A leucine partway along a target helix, with a glutamate one turn away, lay at the heart of this binding site: a greasy surface bordered by charge. The target was an ATP-binding protein from Azonexaceae, or possibly one domain of it, and the starting design was a helical minibinder of 88 residues.

Target sequence: MAANSTDISVCARLSELPRLMLALAAEARQLGCSEDITLRLQLIVEELFTNTVTHGHGSGNDATVTCRITPHPSGILLRYADAAPAYDLTRAPEQTASEAVIGGLGIALVRGLSQDVRYARQDGLNVCEILI

Starting binder: EEKRRKLSKAIIKDVIKFARKKLKENGGEDLDEVKEEVYEYLDEEIKDIDDEEFRKILKIILERLIDKIIAIFQLWKELEKEEEEEEQ

Here is the predicted structure of the unmutated complex.
């Protein structure tokens, strides 16, 4: 009850990324997050969003991404949901050097930036819950 | 494989900490110089890794991470600037 949580929703298009980043920073600021937590949040969401856009090919054109951050005793809890085809980031294979050149930052980076990462497929949504 | 994951997490943490330190020390001025210093720090962190493929992967991933950190810092500066102008 100390702070309000707000859903931040954008279309899964790379052109929406700057708007998403700024909205996350504003919400983190209202929750009193440190600069370190805010930076980690933005890096994680950028990676997840890029994966959503990449893996959303051939699916609905207006797929929505919804982010919610809530206070947690040890940091913040991010809920990231997208309507793309099922894709479990936590089970992605490790990258080779050539894949790293053309790919994103991957699950290793998300885990390195966070305390815990969980995935579920629920009601047609990919849902990641990440403790930062 | 688990040793690689633990090493990656440790290096990521060190790079983030160093980048934030340098960005704060320079007050957001001369970001190209900060970027170069953080790249040099990364090269020192990974130079002794015997596994050449793993070292290459880390370098690629972490250079992209450094670029993203600097870009986010610039967004934070622009947000602060806009808020100051609105308050006047």
């Amino acid at each position: 009850m100390a702070a309000n949580s707000t859903d931040i929703s954008v279309c899964a298009r790379l052109s929406e990324l700057p708007r998403l980043m700024l909205a996350l920073a504003a919400e983190a600021r209202q929750l009193g997050c440190s600069e370190d937590i805010t930076l980690r949040l933005q890096l994680i969401v950028e990676e997840l969003f890029t994966n959503t856009v990449t893996h959303g090919h051939g699916s609905g054109n207006d797929a929505t991404v919804t982010c919610r951050i809530t206070p947690h005793p040890s940091g913040i809890l991010l809920r990231y949901a997208d309507a793309a085809p099922a894709y479990d980031l936590t089970r992605a294979p490790e990258q080779t050097a050539s894949e790293a050149v053309i790919g994103g930052l991957g699950i290793a980076l998300v885990r390195g930036l966070s305390q815990d990462v969980r995935y579920a497929r629920q009601d047609g949504l990919n849902v990641c819950e990440i403790l930062i | 494989e688990e040793k690689r994951r633990k090493l990656s997490k440790a290096i990521i943490k060190d790079v983030i900490k160093f980048a934030r330190k340098k960005l704060k020390e320079n007050g957001g001025e001369d970001l190209d110089e900060v970027k170069e210093e953080v790249y040099e720090y990364l090269d020192e962190e990974i130079k002794d890794i015997d596994d050449e493929e793993f070292r290459k992967i880390l370098k690629i991933i972490l250079e992209r991470l450094i670029d993203k950190i600097i870009a986010i810092f610039q967004l934070w500066k622009e947000l602060e600037k806009e808020e100051e102008e609105e308050e006047q």

None of these binders was made or tested, so every structure and outcome here is a computed prediction.

That leucine was the target's Leu43. The binder's third helix covered it with Leu65, Ile69 and Ile72, while its Lys68 formed a salt bridge with target Glu46. The binder's first helix lay against target Leu109, Gly112 and Leu113. Each mutant was built on, and compared with, the best design so far, called the template.

## Mutant 1: Prolines in the first helix

K9P/I12P was predicted to bind far more weakly than the starting template. Binder Lys9 had rested on target Gly112, and Ile12 on Leu109 and Gly112, but the mutant could not be placed reliably on the target. Proline lacks the backbone hydrogen that a helix needs, so the pair probably disrupted the first helix.

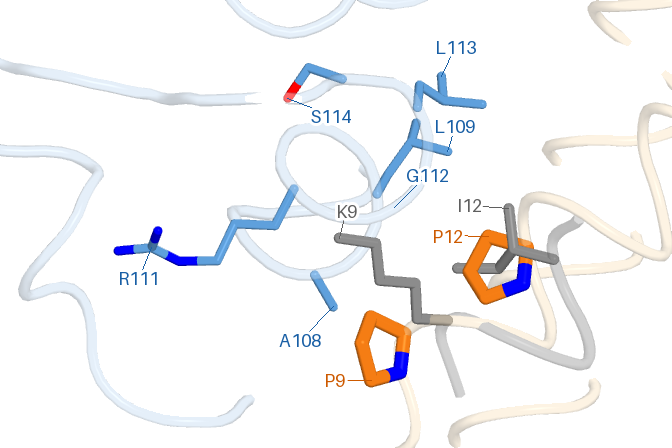
K9P/I12P near target Leu109, Gly112 and Leu113, with old side chains in gray, new ones in orange and target residues in blue. These views use one predicted model apiece and draw its polar contacts as dashes; the description keeps to bonds found in a majority of the models.

## Mutant 2: Rings for two lysines

With K9H/K56F, predicted binding was weaker. Binder His9 only grazed target Arg40 and Gly112, where the lysine had sat firmly against the glycine. Phe56, on the binder's third helix, made closer contact with target Ala97 than Lys56 had. The loss at position 9 may have outweighed that gain, though neither edit was tried alone.

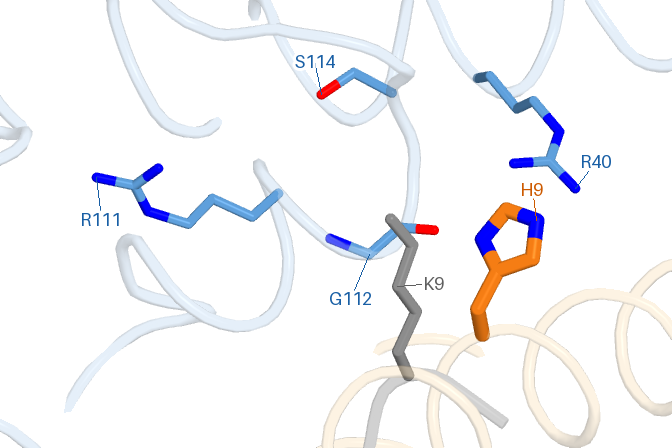
K9H beside target Arg40, Arg111, Gly112 and Ser114.

## Mutant 3: Phenylalanine at position 8

S8F improved the modelled interface. Ser8, on the binder's first helix, had no lasting contact with the target, whereas the phenylalanine lay across target Ala108, Leu109 and Gly112. Alanine and glycine leave a shallow, open patch on a helix, which plausibly suited a broad hydrophobic ring.

Elsewhere, binder Ile16 shifted from target Leu113 to Arg40, Ile60 reached target Ala97, and Ile72 reached target Met21, while Arg20 lost its salt bridge to target Asp36. This mutant became the template.

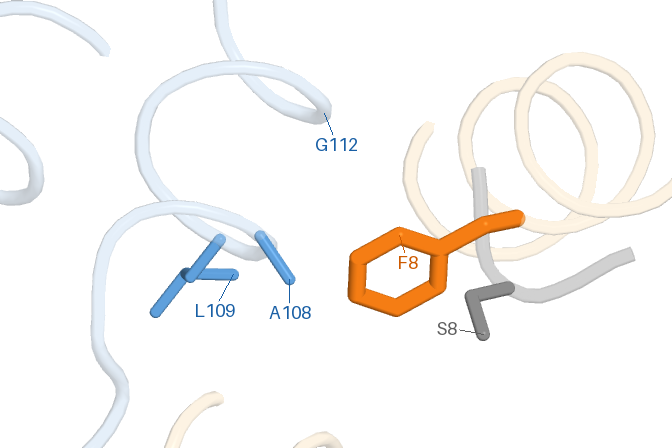
S8F with target Ala108, Leu109 and Gly112.

## Mutant 4: Charge reversal at position 53

E53K scored about level with the template. Glutamate and lysine alike only brushed target Thr96 from this spot on the third helix, so the charge probably had little to act on. Binder Lys68 gained a salt bridge to target Glu47 and some packing slipped elsewhere, with no net benefit. The edit was not kept.

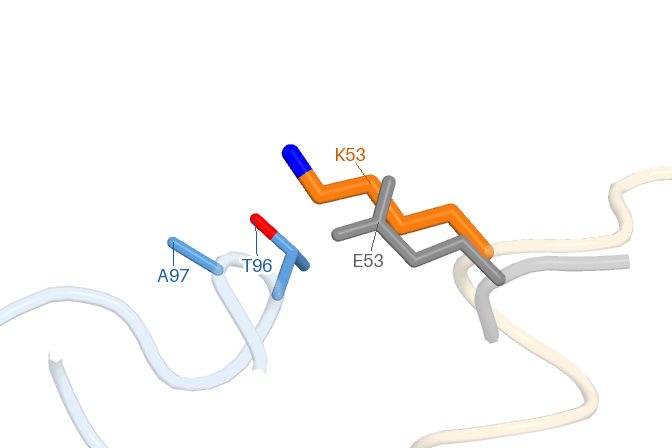
E53K near target Thr96 and Ala97.

## Mutant 5: Resizing two isoleucines

The modelled interface deteriorated sharply with I60G/I72F. On the binder's third helix, Ile60 had covered target Ala97, Ala100 and Val101, and glycine held none of them. Binder Phe72 kept target Met21, Gln42 and Leu43 but traded Leu39 for Glu46. Lost packing, a helix loosened by glycine or an awkwardly large ring could each have contributed.

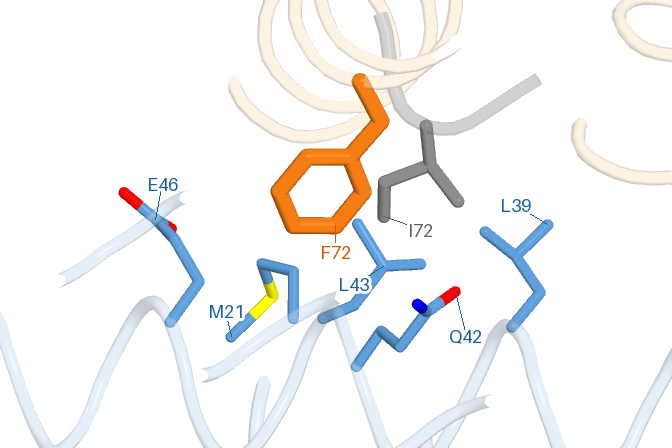
I72F among target Met21, Leu39, Gln42, Leu43 and Glu46.

## Mutant 6: Lysines 13 and 24

K13E/K24M left predicted binding essentially unchanged, and the template stood. Both first-helix lysines were marginal there. Position 13 skimmed target Arg40 whichever charge it carried, so the new glutamate found no salt bridge, and binder Met24 gave up only a faint contact with target Glu35.

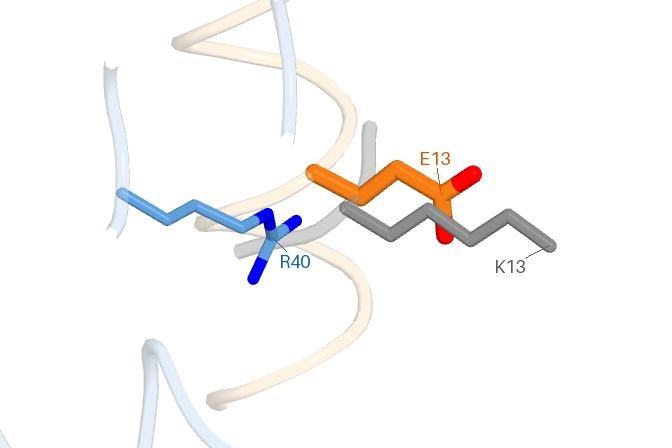
K13E beside target Arg40.

## Mutant 7: Proline at position 53

E53P was predicted to bind about as tightly as the template and was set aside. Only a glancing contact with target Thr96 disappeared. Position 53 lay early in the binder's third helix, and helices generally tolerate proline best near their beginnings, which may explain the contrast with mutant 1.

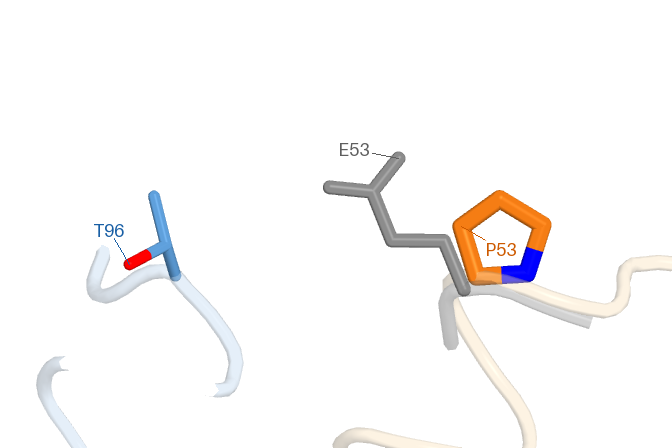
E53P near target Thr96.

## Mutant 8: The N-terminus and position 13

E1F/K13E made no appreciable difference to predicted binding. Phenylalanine at the binder's tip removed a negative charge near target Glu94 and leaned on that residue, while Glu13 again only skimmed target Arg40. A contact from a flexible chain end may be worth little, and binder Phe8 also lost touch with target Leu109. Neither edit was retained.

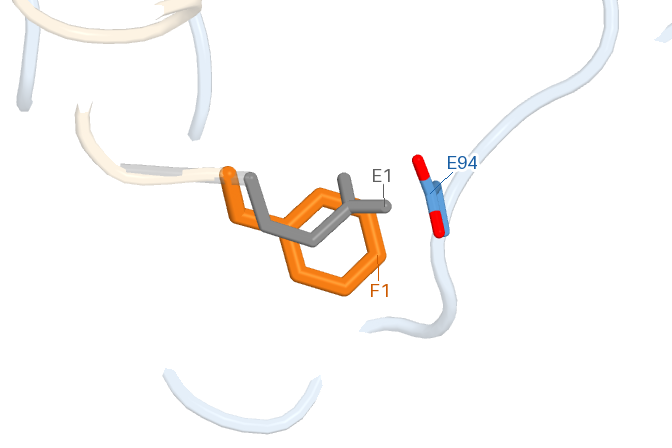
E1F next to target Glu94.

## Mutant 9: Tyrosine at position 65

L65Y scored far below the template. From the binder's third helix, Leu65 had spanned target Leu43 and Leu109, joining two target helices through one hydrophobic contact. With tyrosine, no trustworthy bound arrangement emerged. The likely reason was that this snug, oily space could not accommodate a larger ring with a polar hydroxyl.

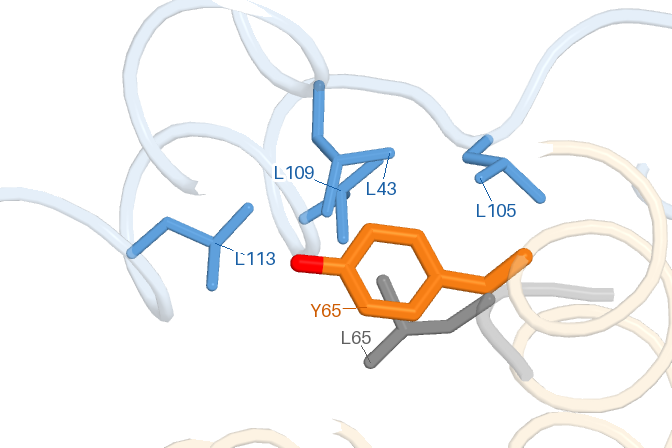
L65Y with target Leu43, Leu105, Leu109 and Leu113.

## Mutant 10: Asparagine at position 57

Predicted binding held steady with I57N, which was not adopted. Binder Ile57 had rested against target Thr96 and Ala97. Asparagine let go of both, and nearby Ile60 lost target Val101. This outlying stretch of the target apparently contributed little, a reminder that a visible contact can be dispensable.

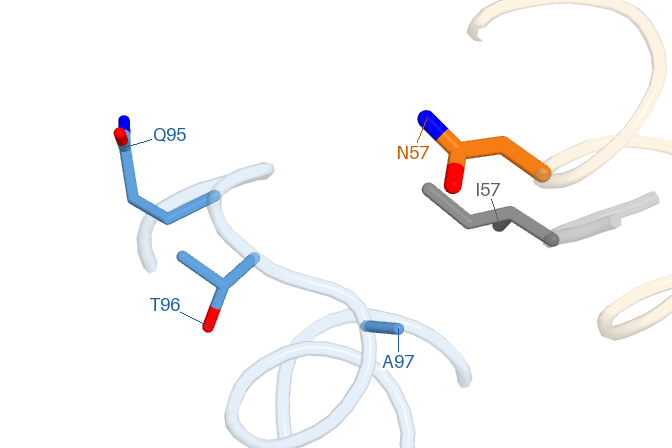
I57N near target Gln95, Thr96 and Ala97.

## Mutant 11: Positions 72 and 83

I72S/E83I was predicted to bind much more weakly. Binder Ile72 had nestled among target Met21, Leu39, Gln42 and Leu43, and the small, polar serine held none of them. Binder Leu65 also came away from target Leu43. Position 83 had no stable contact in either template or mutant, so the gap at 72 was the likelier cause, although that edit was not isolated.

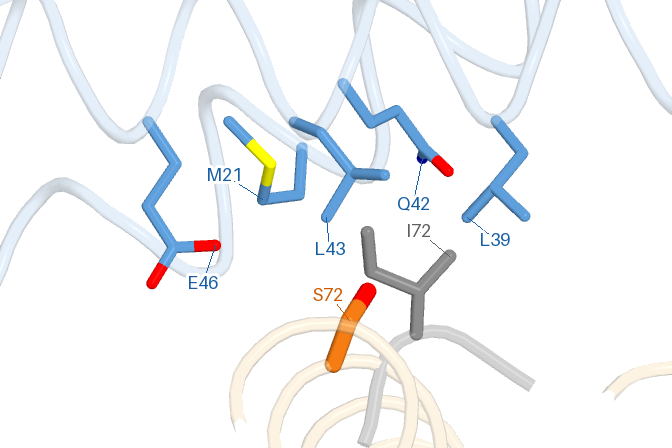
I72S among target Met21, Leu39, Gln42, Leu43 and Glu46.

## Mutant 12: Tryptophan at position 68

K68W made predicted binding far weaker. Binder Lys68 had done two jobs, laying its carbon chain along target Leu43 and Leu105 and pairing its charged tip with Glu46. Tryptophan touched target Leu43, Glu46 and Glu47, but lost the salt bridge and Leu105. A bulky neutral ring was probably a poor partner for those acidic residues.

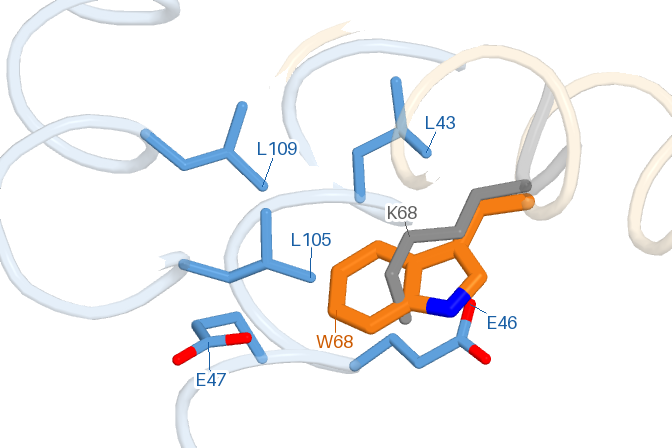
K68W with target Leu43, Glu46, Glu47 and Leu105.

## Mutant 13: Smaller side chains at 75 and 76

L75S/W76V scored roughly the same as the template, which stayed in place. Binder Trp76 had covered target Glu35, Thr38 and Leu39 and hydrogen-bonded to Gln42, whereas valine met Met21 and Leu22 instead. Position 75 moved from target Leu22 to Pro18. Binder Leu79 and Glu80 picked up target Pro18 and Leu22, respectively, so a shifted fit may have made up for the missing tryptophan.

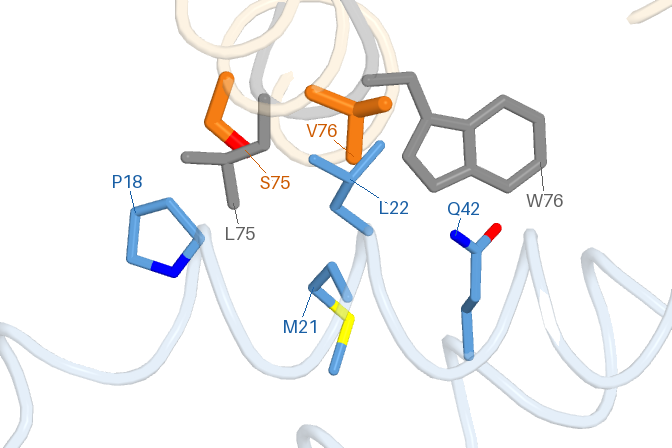
L75S/W76V near target Pro18, Met21, Leu22 and Gln42, with the old binder overlaid on the new pose.

## Mutant 14: Positions 61 and 82

The modelled interface was neither better nor worse with I61L/E82W, and both edits were dropped. Leucine at binder position 61 met target Leu105 and Leu109 just as isoleucine had, as might be expected of such similar side chains. Position 82, far along the same helix, engaged the target with neither residue.

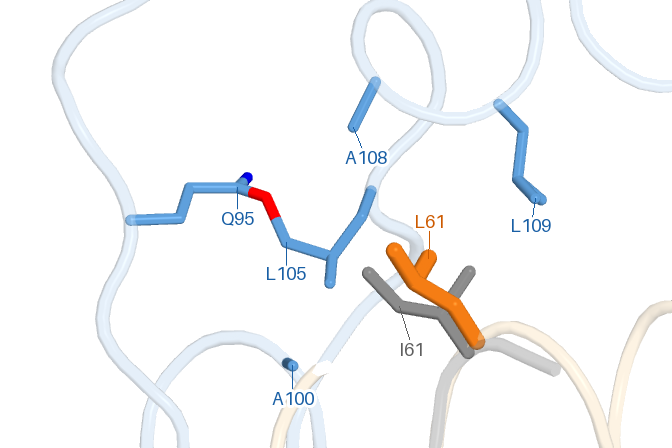
I61L with target Ala100, Leu105, Ala108 and Leu109.

## Mutant 15: Positions 20 and 57

R20I/I57T roughly matched the template in predicted binding and did not replace it. Binder Arg20 had formed a salt bridge with target Glu35 and leaned on Leu39, and isoleucine kept only the leucine contact. Binder Thr57 loosened the hold on target Thr96 and Ala97. Neither that packing nor the salt bridge seemed essential.

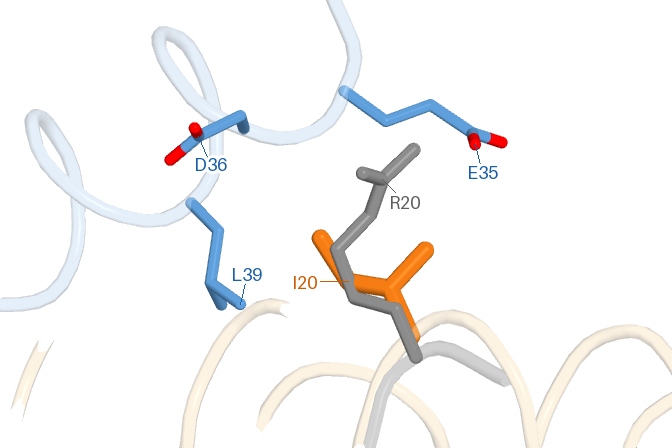
R20I beside target Glu35, Asp36 and Leu39.

## Mutant 16: Valine at position 68

With K68V, the modelled interface deteriorated severely. Valine still touched target Leu43 and Glu46 but, like tryptophan, lost the salt bridge and Leu105. Because the Leu105 contact had also vanished harmlessly in mutants 6, 8 and 15, the missing positive charge was the more plausible explanation for both results.

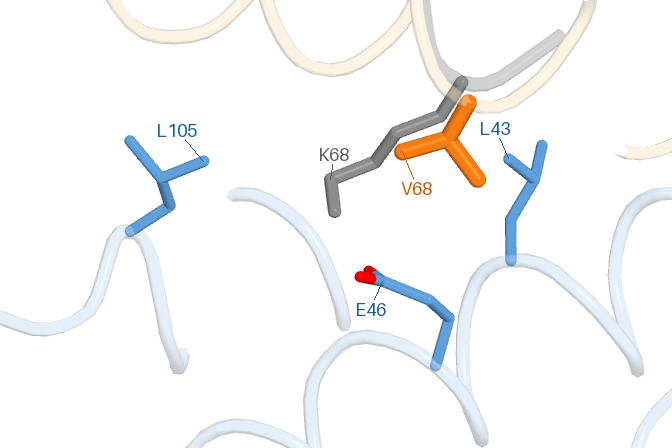
K68V with target Leu43, Glu46 and Leu105.

## Mutant 17: Phenylalanines at 23 and 75

L23F/L75F was predicted to bind more tightly and became the template. Binder Leu75 had rested on target Leu22 alone, while Phe75 covered Met21 too, a contact that binder Ile72 gave up. Methionine and leucine offer a pliable, nonpolar bed for an aromatic ring. Position 23, on the first helix, had no lasting target contact before or after, but it may have affected the binder's own packing, so the credit belongs to the pair.

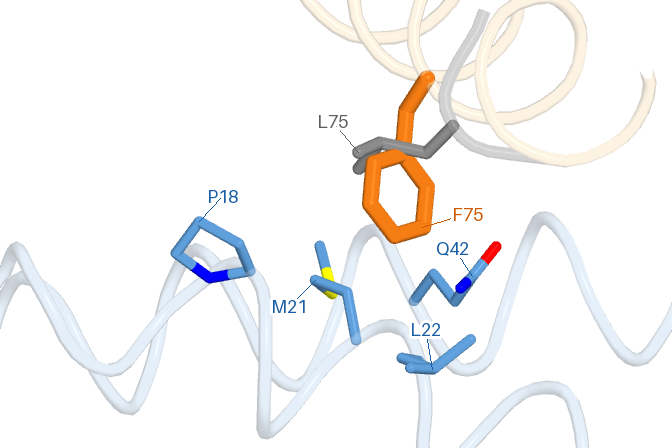
L75F near target Pro18, Met21, Leu22 and Gln42.

## What this target wants

The best design carried S8F/L23F/L75F, and its predicted binding was far stronger than that of the starting design.

Final binder: EEKRRKLFKAIIKDVIKFARKKFKENGGEDLDEVKEEVYEYLDEEIKDIDDEEFRKILKIILERLIDKIIAIFQFWKELEKEEEEEEQ

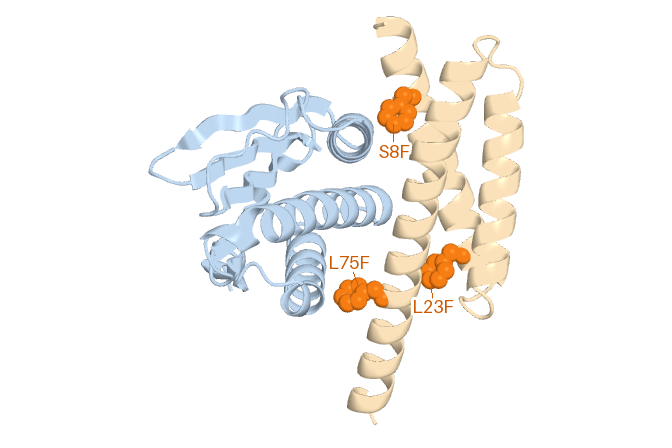
The final complex, with the target in pale blue, the binder in pale orange and the S8F/L23F/L75F side chains as orange spheres.

The predictions favored an aliphatic core, with binder Leu65, Ile69 and Ile72 over the surface formed by target Leu39, Leu43 and Leu109, although Ile69 was never varied. Aromatic rings suited the flanks: Phe8 near target Ala108, and Phe75, introduced together with Phe23, over target Met21 and Leu22. Lysine was strongly preferred at binder position 68, facing target Glu46. Its salt bridge was not among the final model's contacts, however, so the charge explanation remains tentative.

The predictions argued against tyrosine at 65, tryptophan or valine at 68, and paired prolines at 9 and 12. Mutants that put serine or phenylalanine at 72 also fared badly, each with a second edit, as did K9H/K56F to a lesser degree. Edits at binder positions 1, 13, 20, 24, 53, 57 and 82 made little difference. Overall, the models favored preserving the close-fitting core and its neighboring lysine while extending hydrophobic cover at either end.